User: The target is a DUF3024 domain-containing protein: MTDRSTPFCGAGLFMGQRDRILEGLETLCQAHDVVVEKRGRGYSLLSRRTGAPVARLRPTDDPEKVQVLWWNGERWKDPGPFGRLTMPVDQAVEYIASEPAFWIHV

The starting nanobody, numbered sequentially along its chain, is: QLQLVESGGGLVQAGGSMRLSCAASGSVAGAMMGWHRQAPGKQRELVAAIVSRVTVYDDSVKGRFTISRDNTKNTVYLQMNSLKVEDTAVYYCARKENIRAEQDYWGQGTQVTVSS

Computed backbone of the complex, before any changes:
Amino acid sequence: MTDRSTPFCGAGLFMGQRDRILEGLETLCQAHDVVVEKRGRGYSLLSRRTGAPVARLRPTDDPEKVQVLWWNGERWKDPGPFGRLTMPVDQAVEYIASEPAFWIHV
Amino acid sequence: QLQLVESGGGLVQAGGSMRLSCAASGSVAGAMMGWHRQAPGKQRELVAAIVSRVTVYDDSVKGRFTISRDNTKNTVYLQMNSLKVEDTAVYYCARKENIRAEQDYWGQGTQVTVSS
């Protein structure tokens, strides 16, 4: 395990028992070679092989919704004119899995 | 040079329905497409977006509005049902090539007026 800030992937939740965001991210971990790192108020999805950032999910006031962020090489950013891109956790997972732009550094 | 042209706006009674169209001069497939609205004296706000296969809605319109696209016609639609006076605004179509793109494209807008 080459973790820096508790990166993990698997059925067992490292930071807690029932974290809705972590439960959603486990699907991505099982389908892709990635790990999840909890930092601050959210979770970063990283390439297991390279450590490269893939996506970040931040909680919102609605426990069923998350903000989706992408890595521009320097910082986590939201998608610009669409404002704060918030969606249900399951939809965020589907979006990250299906959008090639998240995976260009893997 | 991509262009977006909105159409379908007009006057409608509260409780009614209206369908907006956004014709693009290029492909809408694979792009982030959205509808924003701006009421007089207010800031422009996101109404609905389609990103990849995911649709996202502002809570104020969820269940009443539906965004869709027809890739063969390079057109995005906003079906608006159960319209309320507070839905009165200029509606703008927006396009972003992908989450990483820096360039955003906007239409000129189409007026929607909901009368009580």

Model: The structures and binding effects here are model predictions, so experiments might show something different.

User: The first design changes binder Val56 to His and Ile99 to Val. Val56, in CDR2, touches target Met87. Ile99, in CDR3, lies against target Trp70, Pro79, Tyr95 and Phe102, and its backbone hydrogen-bonds to Trp70. Is the pair expected to enhance or reduce affinity?

Model: It is expected to do neither, so the starting nanobody remains the parent sequence. Val99 keeps isoleucine's contacts, suggesting that a smaller hydrophobic residue can serve. His56 only grazes target Arg84 and Thr86.

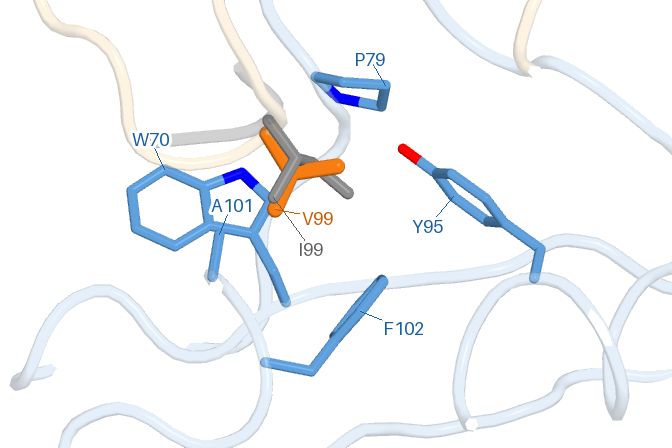
Ile99 to Val, with the old side chain gray, the new one orange, and target Trp70, Pro79, Tyr95 and Phe102 blue. Throughout, dashed lines are the polar contacts of just the one model drawn; the text follows the consensus of the predictions, so the two can differ.

User: Is Ile99 to Thr, in that same aromatic patch, deleterious to binding?

Model: Yes, it is predicted to be severely deleterious, and no reliable pose emerges. Threonine is shaped like valine, so the likely problem is its hydroxyl among nonpolar groups.

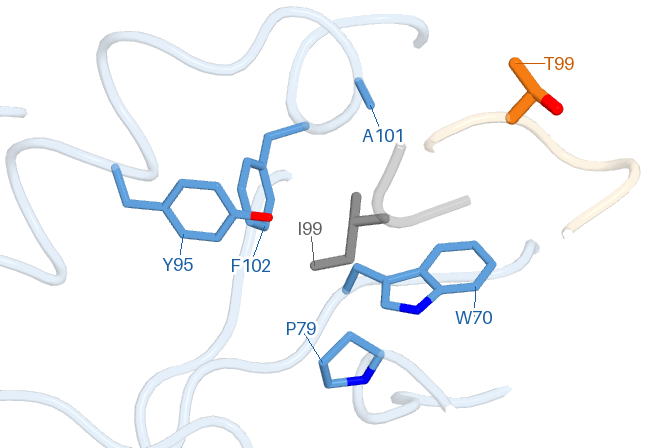
Ile99 to Thr, laid onto the parent's pose beside target Trp70, Pro79 and Phe102.

User: Next come Val56 to Tyr and, in CDR3, Asp104 to Met. The old residues touch target Met87 and Pro81, respectively. Summarise the binding consequence.

Model: Predicted binding is essentially unaltered, and neither change is kept. Met104 meets target Pro81 and Phe82, but binder Trp106 loses Pro81 and Tyr56 only brushes target Thr86. Gains and losses may cancel.

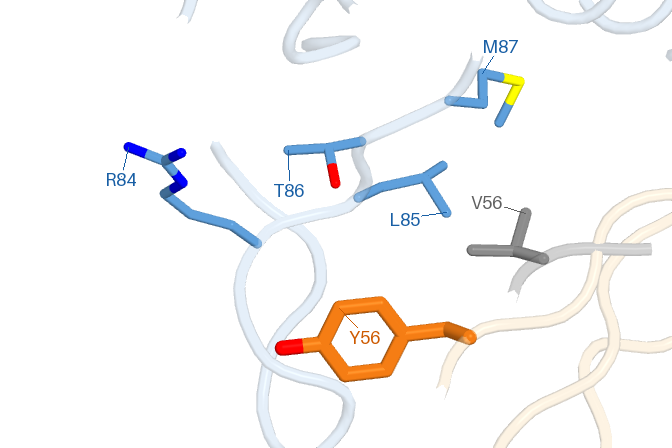
Val56 to Tyr, with target Arg84, Leu85, Thr86 and Met87.

User: Binder Asn98, in CDR3, rests against target Ala101. Is Asn98 to Arg better, worse or the same as the parent sequence?

Model: Far worse, by prediction. There is no dependable pose to explain why, though a long, charged side chain may be hard to accommodate here.

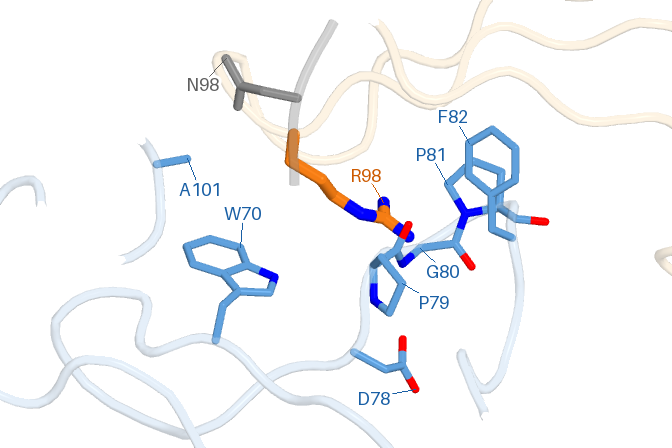
Asn98 to Arg, laid onto the parent's pose near target Trp70, Pro79 and Ala101.

User: Binder Ala49, in CDR2, touches target Phe82. Compared with the parent sequence, does Ala49 to Ser improve binding?

Model: No, predicted binding declines. Ser49 makes no lasting contact, and binder Trp106 loses target Pro81. A hydroxyl probably suits the phenyl ring less well than alanine's methyl group does.

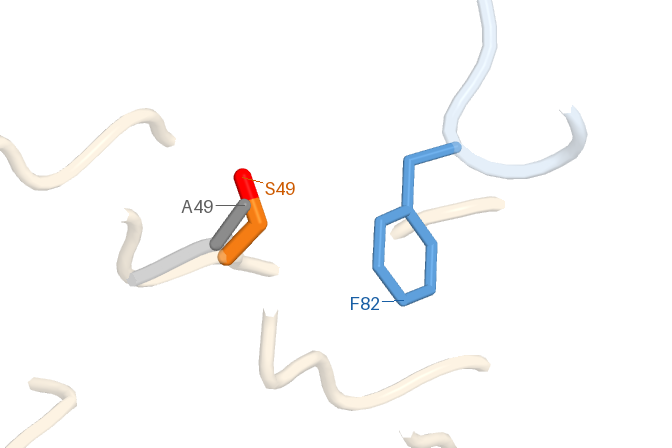
Ala49 to Ser, with target Phe82.

User: Now take Ser52 to Ala in CDR2 and Arg100 to Tyr in CDR3. Ser52 touches target Tyr95 and hydrogen-bonds to target Ser98. Arg100 lies along target Trp70, Ala101 and Ile104, bonding to the backbone of Trp71 and Ala101. Tell me plainly whether this helps or harms.

Model: It harms predicted binding. Tyr100 gains a hydrogen bond to target His105, but those to target Ser98 and Trp71 disappear. Either loss could matter.

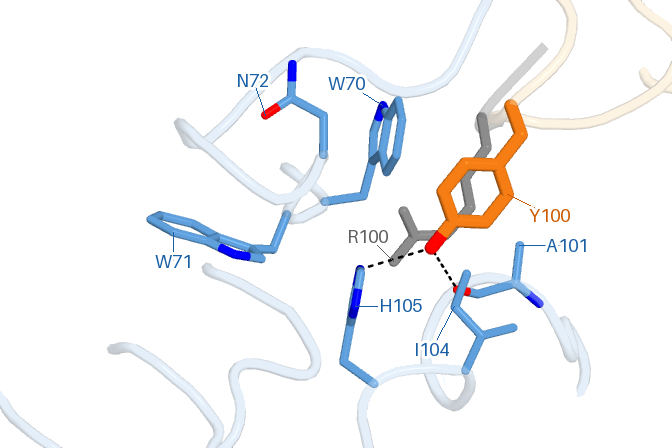
Arg100 to Tyr, with target Trp70, Trp71, Ala101, Ile104 and His105.

User: Binder Met32, in CDR1, touches target Pro79 and shares target Phe82 with Ala49. Should Met32 to Tyr with Ala49 to Met enhance or reduce affinity?

Model: The pair is expected to reduce it. Tyr32 hydrogen-bonds to target Tyr95 and Met49 reaches target Leu85. However, binder His36 loses its hydrogen bond to the target's Pro81 backbone, and Ile99 leaves target Phe102. The added bulk may displace useful contacts.

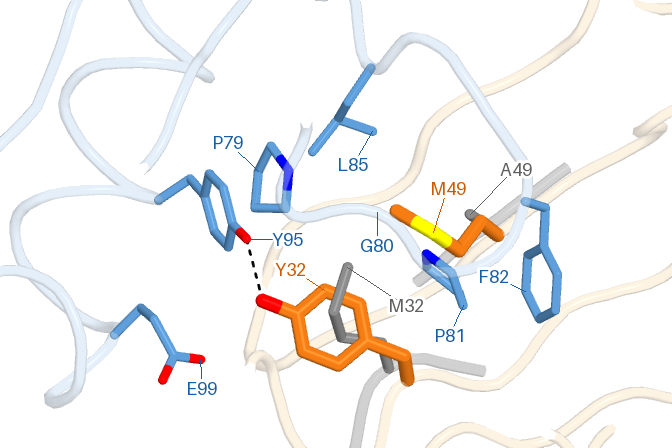
Met32 to Tyr and Ala49 to Met, with target Pro81, Phe82, Leu85 and Tyr95.

User: Is Met32 to Val with Ile99 to Leu deleterious? Both old residues lean on target Pro79 and nearby aromatic rings.

Model: Yes, the predicted damage is large, with no trustworthy pose. Both replacements are hydrophobic, so shape probably matters too, though neither can be blamed alone.

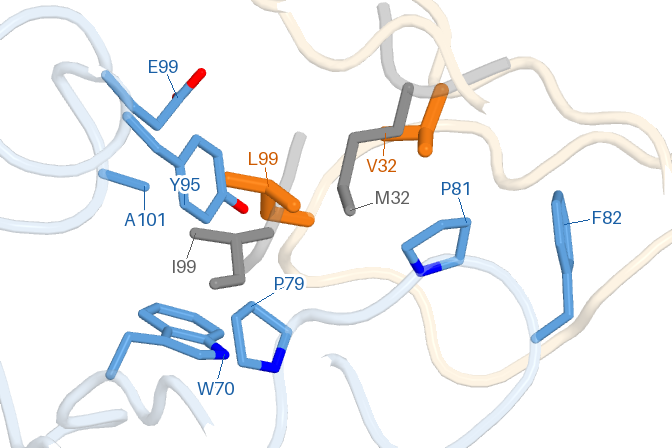
Ile99 to Leu and Met32 to Val, with target Trp70, Pro79 and Phe82.

User: Summarise the consequence of Asn98 to Ser with Arg100 to Gln. Both old residues touch target Ala101, and the arginine also bonds to the target's backbone.

Model: Reduced binding is predicted. Binder Ser98 has no stable partner, and Gln100 retains only target Trp70. Glutamine probably lacks the reach to make arginine's hydrogen bonds.

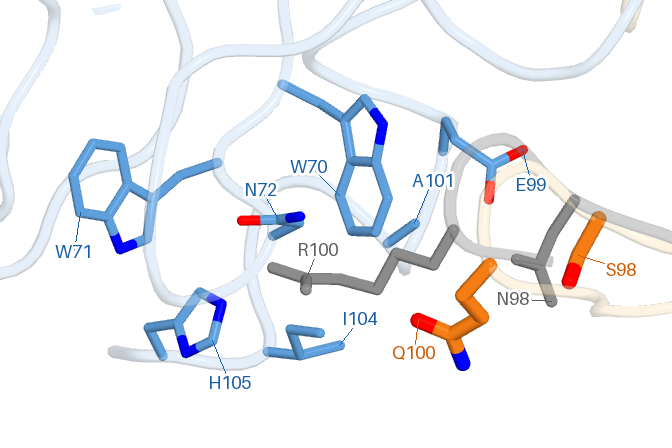
Arg100 to Gln and Asn98 to Ser, with target Trp70, Trp71, Ala101 and Ile104.

User: Binder Ala94, at the base of CDR3, just brushes target Phe82. Is Ala94 to Tyr better, worse or the same?

Model: Worse, as modelled. Tyr94 contacts target Pro81 and Phe82, while binder Lys96 loses Phe82. The ring may be taking a neighbour's place.

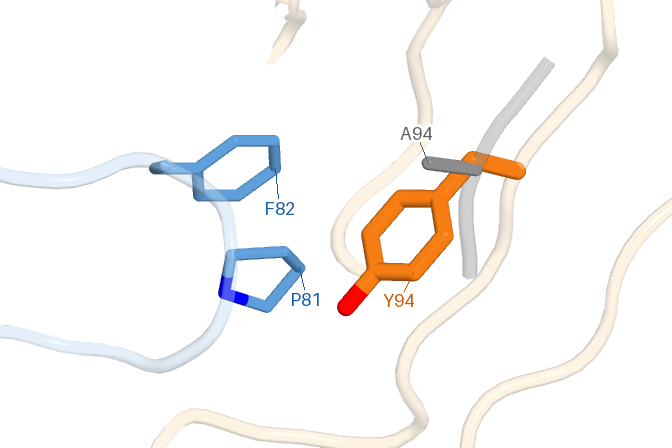
Ala94 to Tyr, with target Pro81 and Phe82.

User: Does Ile99 to Pro improve on the parent sequence, where isoleucine sits in the aromatic patch and bonds to target Trp70?

Model: No, computed binding declines. Pro99 touches target Trp70, Glu99 and Ala101 but gives up Pro79, Tyr95 and Phe102. It also loses the hydrogen bond, consistent with having no backbone NH, and apparently offers too little packing to compensate.

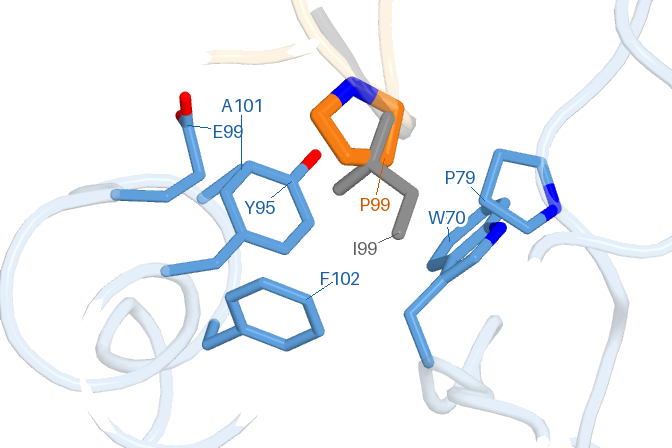
Ile99 to Pro, with target Trp70, Glu99, Ala101 and Phe102.

User: Tell me whether Val56 to Gln with Tyr57 to Ala helps or harms. Val56 touches target Met87, while its CDR2 neighbour has no consistent contact.

Model: It helps predicted binding, and this design becomes the parent sequence. Gln56 hydrogen-bonds to the backbone of target Arg84 and Thr86 and rests on Leu85, while Ala57 stays unengaged. An amide pairing with exposed backbone is a plausible reason, although the two changes are not separated.

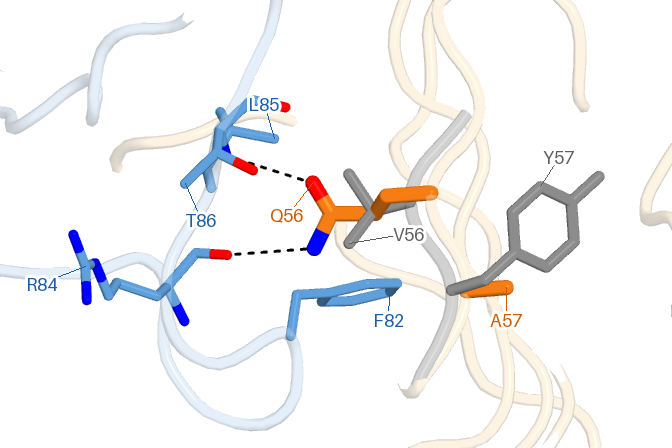
Val56 to Gln and Tyr57 to Ala, with the old binder laid onto the new pose beside target Arg84, Leu85 and Thr86.

User: Binder Gly34, in CDR1, grazes target Phe82, and Asn98 touches target Ala101. Is Gly34 to Phe with Asn98 to Leu expected to enhance or reduce affinity?

Model: It is expected to reduce it. Phe34 meets target Pro81, and Leu98 spreads over target Trp70, Pro79, Glu99 and Ala101. The binder shifts, separating Met32 from target Phe82 and His36 from target Pro81. There may be little room at position 34.

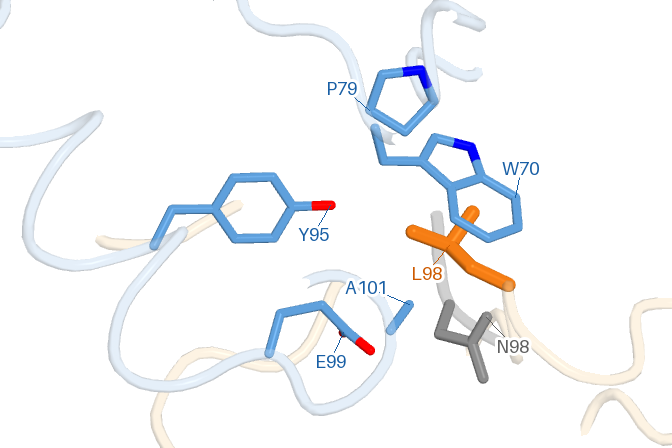
Asn98 to Leu, with target Trp70, Pro79, Glu99 and Ala101.

User: Is Gly34 to Glu with Ser52 to Met deleterious? In this parent sequence, the old residues only skim target Phe82 and Tyr95, respectively.

Model: Yes, it is predicted to be deleterious. Met52 reaches target Met87, Gln91, Glu94 and Tyr95, but Glu34 hardly meets target Pro81. The binder moves again, costing Met32 its contacts and His36 its hydrogen bond. Replacing Gly34 may be the shared problem, though neither design isolates it.

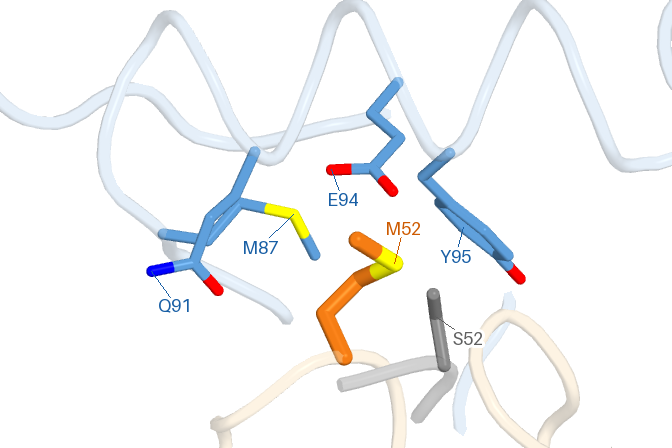
Ser52 to Met, with target Met87, Gln91, Glu94 and Tyr95.

User: Summarise the consequence of Val28 to Ile with Ile99 to Phe. Val28, in CDR1, has no regular partner, while Ile99 now touches target Trp70 and Phe102 and retains its backbone bond.

Model: Enhanced binding is predicted, and both changes enter the parent sequence. Phe99 contacts target Trp70, Pro79, Glu99, Ala101 and Phe102, while Ile28 remains unengaged. The pose shifts, bringing binder Leu46 and Ala49 onto target Pro81. Broader aromatic packing may outweigh the loss of Met32's contacts and the hydrogen bonds at binder positions 36 and 99.

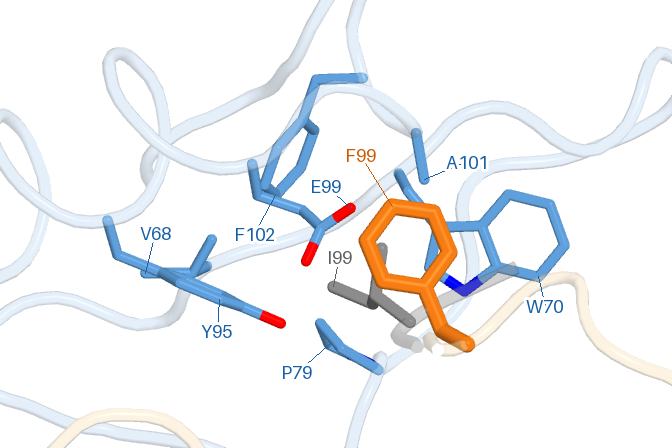
Ile99 to Phe, with target Trp70, Pro79, Glu99, Ala101 and Phe102.

User: Binder Ser52 rests on target Tyr95, and Phe99 covers that patch. Is Ser52 to Ile with Phe99 to Leu better, worse or the same?

Model: Worse, in the predictions. Ile52 adds target Gln91 and Glu94, but Leu99 misses target Glu99 and Phe102, and Ala49 loses target Pro81. Leucine may fill the patch poorly, or bulk at position 52 may disturb the fit.

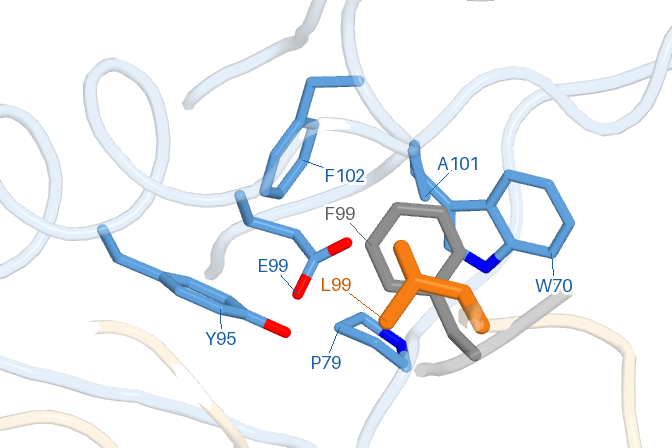
Phe99 to Leu, with target Trp70, Pro79, Ala101 and Phe102.

User: Binder Asp104 now has no persistent target contact. Does Asp104 to Ser improve on the parent sequence?

Model: Yes, predicted binding improves, and the change is carried forward. Ser104 is also unengaged, so direct contacts do not explain it. The effect may be indirect, since binder Met32 gains target Gly80 and Pro81, and binder Val51 also reaches that proline.

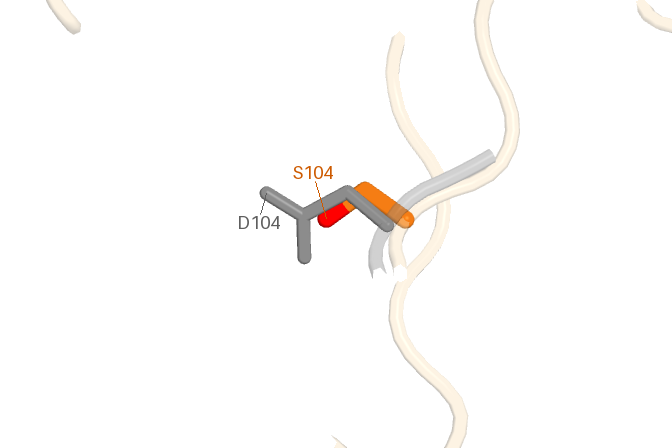
Asp104 to Ser, with no target residue close enough to be drawn.

User: Binder Gln56 now touches target Phe82 and bonds to the target's Arg84 backbone. Phe99 meets target Trp70, Pro79, Ala101 and Phe102. Does Gln56 to Ile with Phe99 to Ile help or harm?

Model: It greatly harms predicted binding. Ile56 touches target Leu85, but its side chain cannot hydrogen-bond. Ile99 regains its backbone bond yet covers only target Trp70 and Phe102, while binder Met32 and His36 resume their earlier contacts. These apparently cannot make up for losing the amide and the ring together.

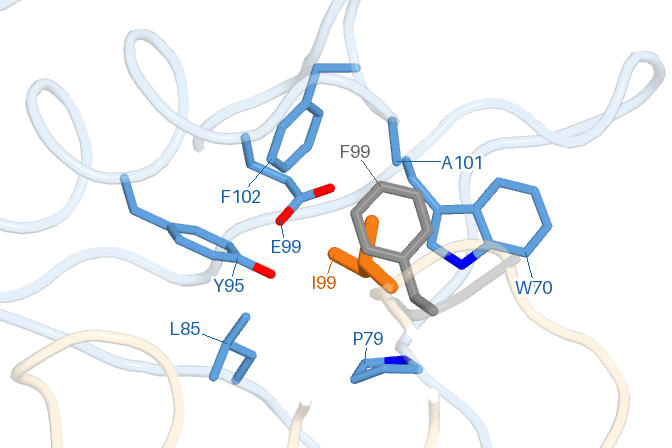
Phe99 to Ile, with target Trp70, Pro79, Ala101 and Phe102.

User: Binder Met32 lies against target Gly80 and Pro81, with Phe99 still in its patch. Is Met32 to Thr with Phe99 to Leu expected to enhance or reduce affinity?

Model: It is expected to reduce it sharply. Thr32 holds no steady contact, Leu99 again misses target Phe102, and Val51 loses target Pro81. The smaller side chains probably loosen both patches at once.

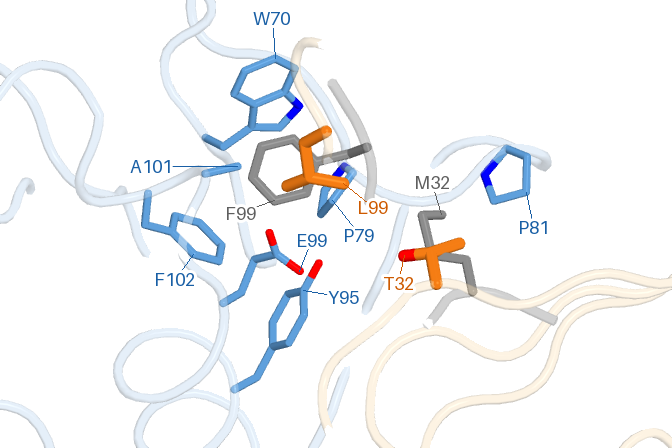
Phe99 to Leu and Met32 to Thr, with target Trp70, Pro79, Pro81 and Phe102.

User: Which design is best overall?

Model: It combines Val28 to Ile, Val56 to Gln, Tyr57 to Ala, Ile99 to Phe and Asp104 to Ser. It is predicted to bind far better than the starting nanobody, with a confidently modelled interface.

Its sequence is: QLQLVESGGGLVQAGGSMRLSCAASGSIAGAMMGWHRQAPGKQRELVAAIVSRVTQADDSVKGRFTISRDNTKNTVYLQMNSLKVEDTAVYYCARKENFRAEQSYWGQGTQVTVSS

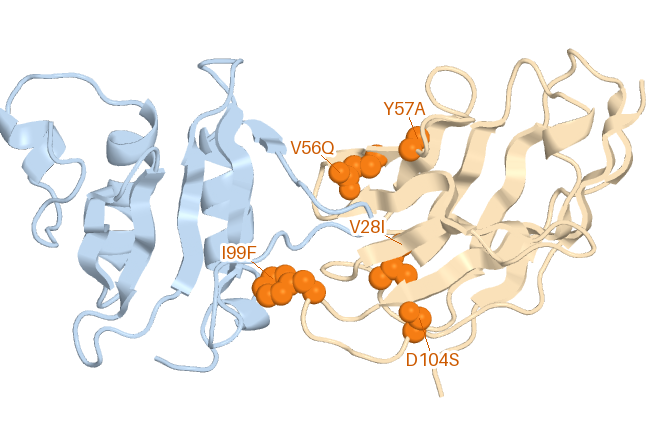
The final complex, with the target pale blue, the binder pale orange and side chains that differ from the start as orange spheres.

User: What does this target want from a binder?

Model: The predictions favor a hydrophobic residue at binder position 99, phenylalanine in the best design, against target Trp70, Pro79, Ala101 and Phe102. Beside it, they favor keeping Asn98 and Arg100, whose long side chain reaches the target's backbone.

Around target Pro81 and Phe82, they favor a nonpolar surface made of binder Met32, Leu46, Ala49 and Val51. Binder Gln56 supplies an amide for the backbone at target Arg84, Val54 covers target Leu85 and Met87, and Arg53 forms a salt bridge with target Glu94. Serine is preferred to aspartate at binder position 104, while any contribution from Ile28 or Ala57 is unresolved.

On the binder, they disfavor threonine or proline at 99, arginine at 98, serine at 49 and tyrosine at 94. Designs that replace Met32, Gly34, Ser52 or Arg100, or put leucine at 99, also fare worse, though that evidence comes only from paired changes. Extra bulk often gains contacts at a neighbour's expense, so each change is best judged across the whole interface.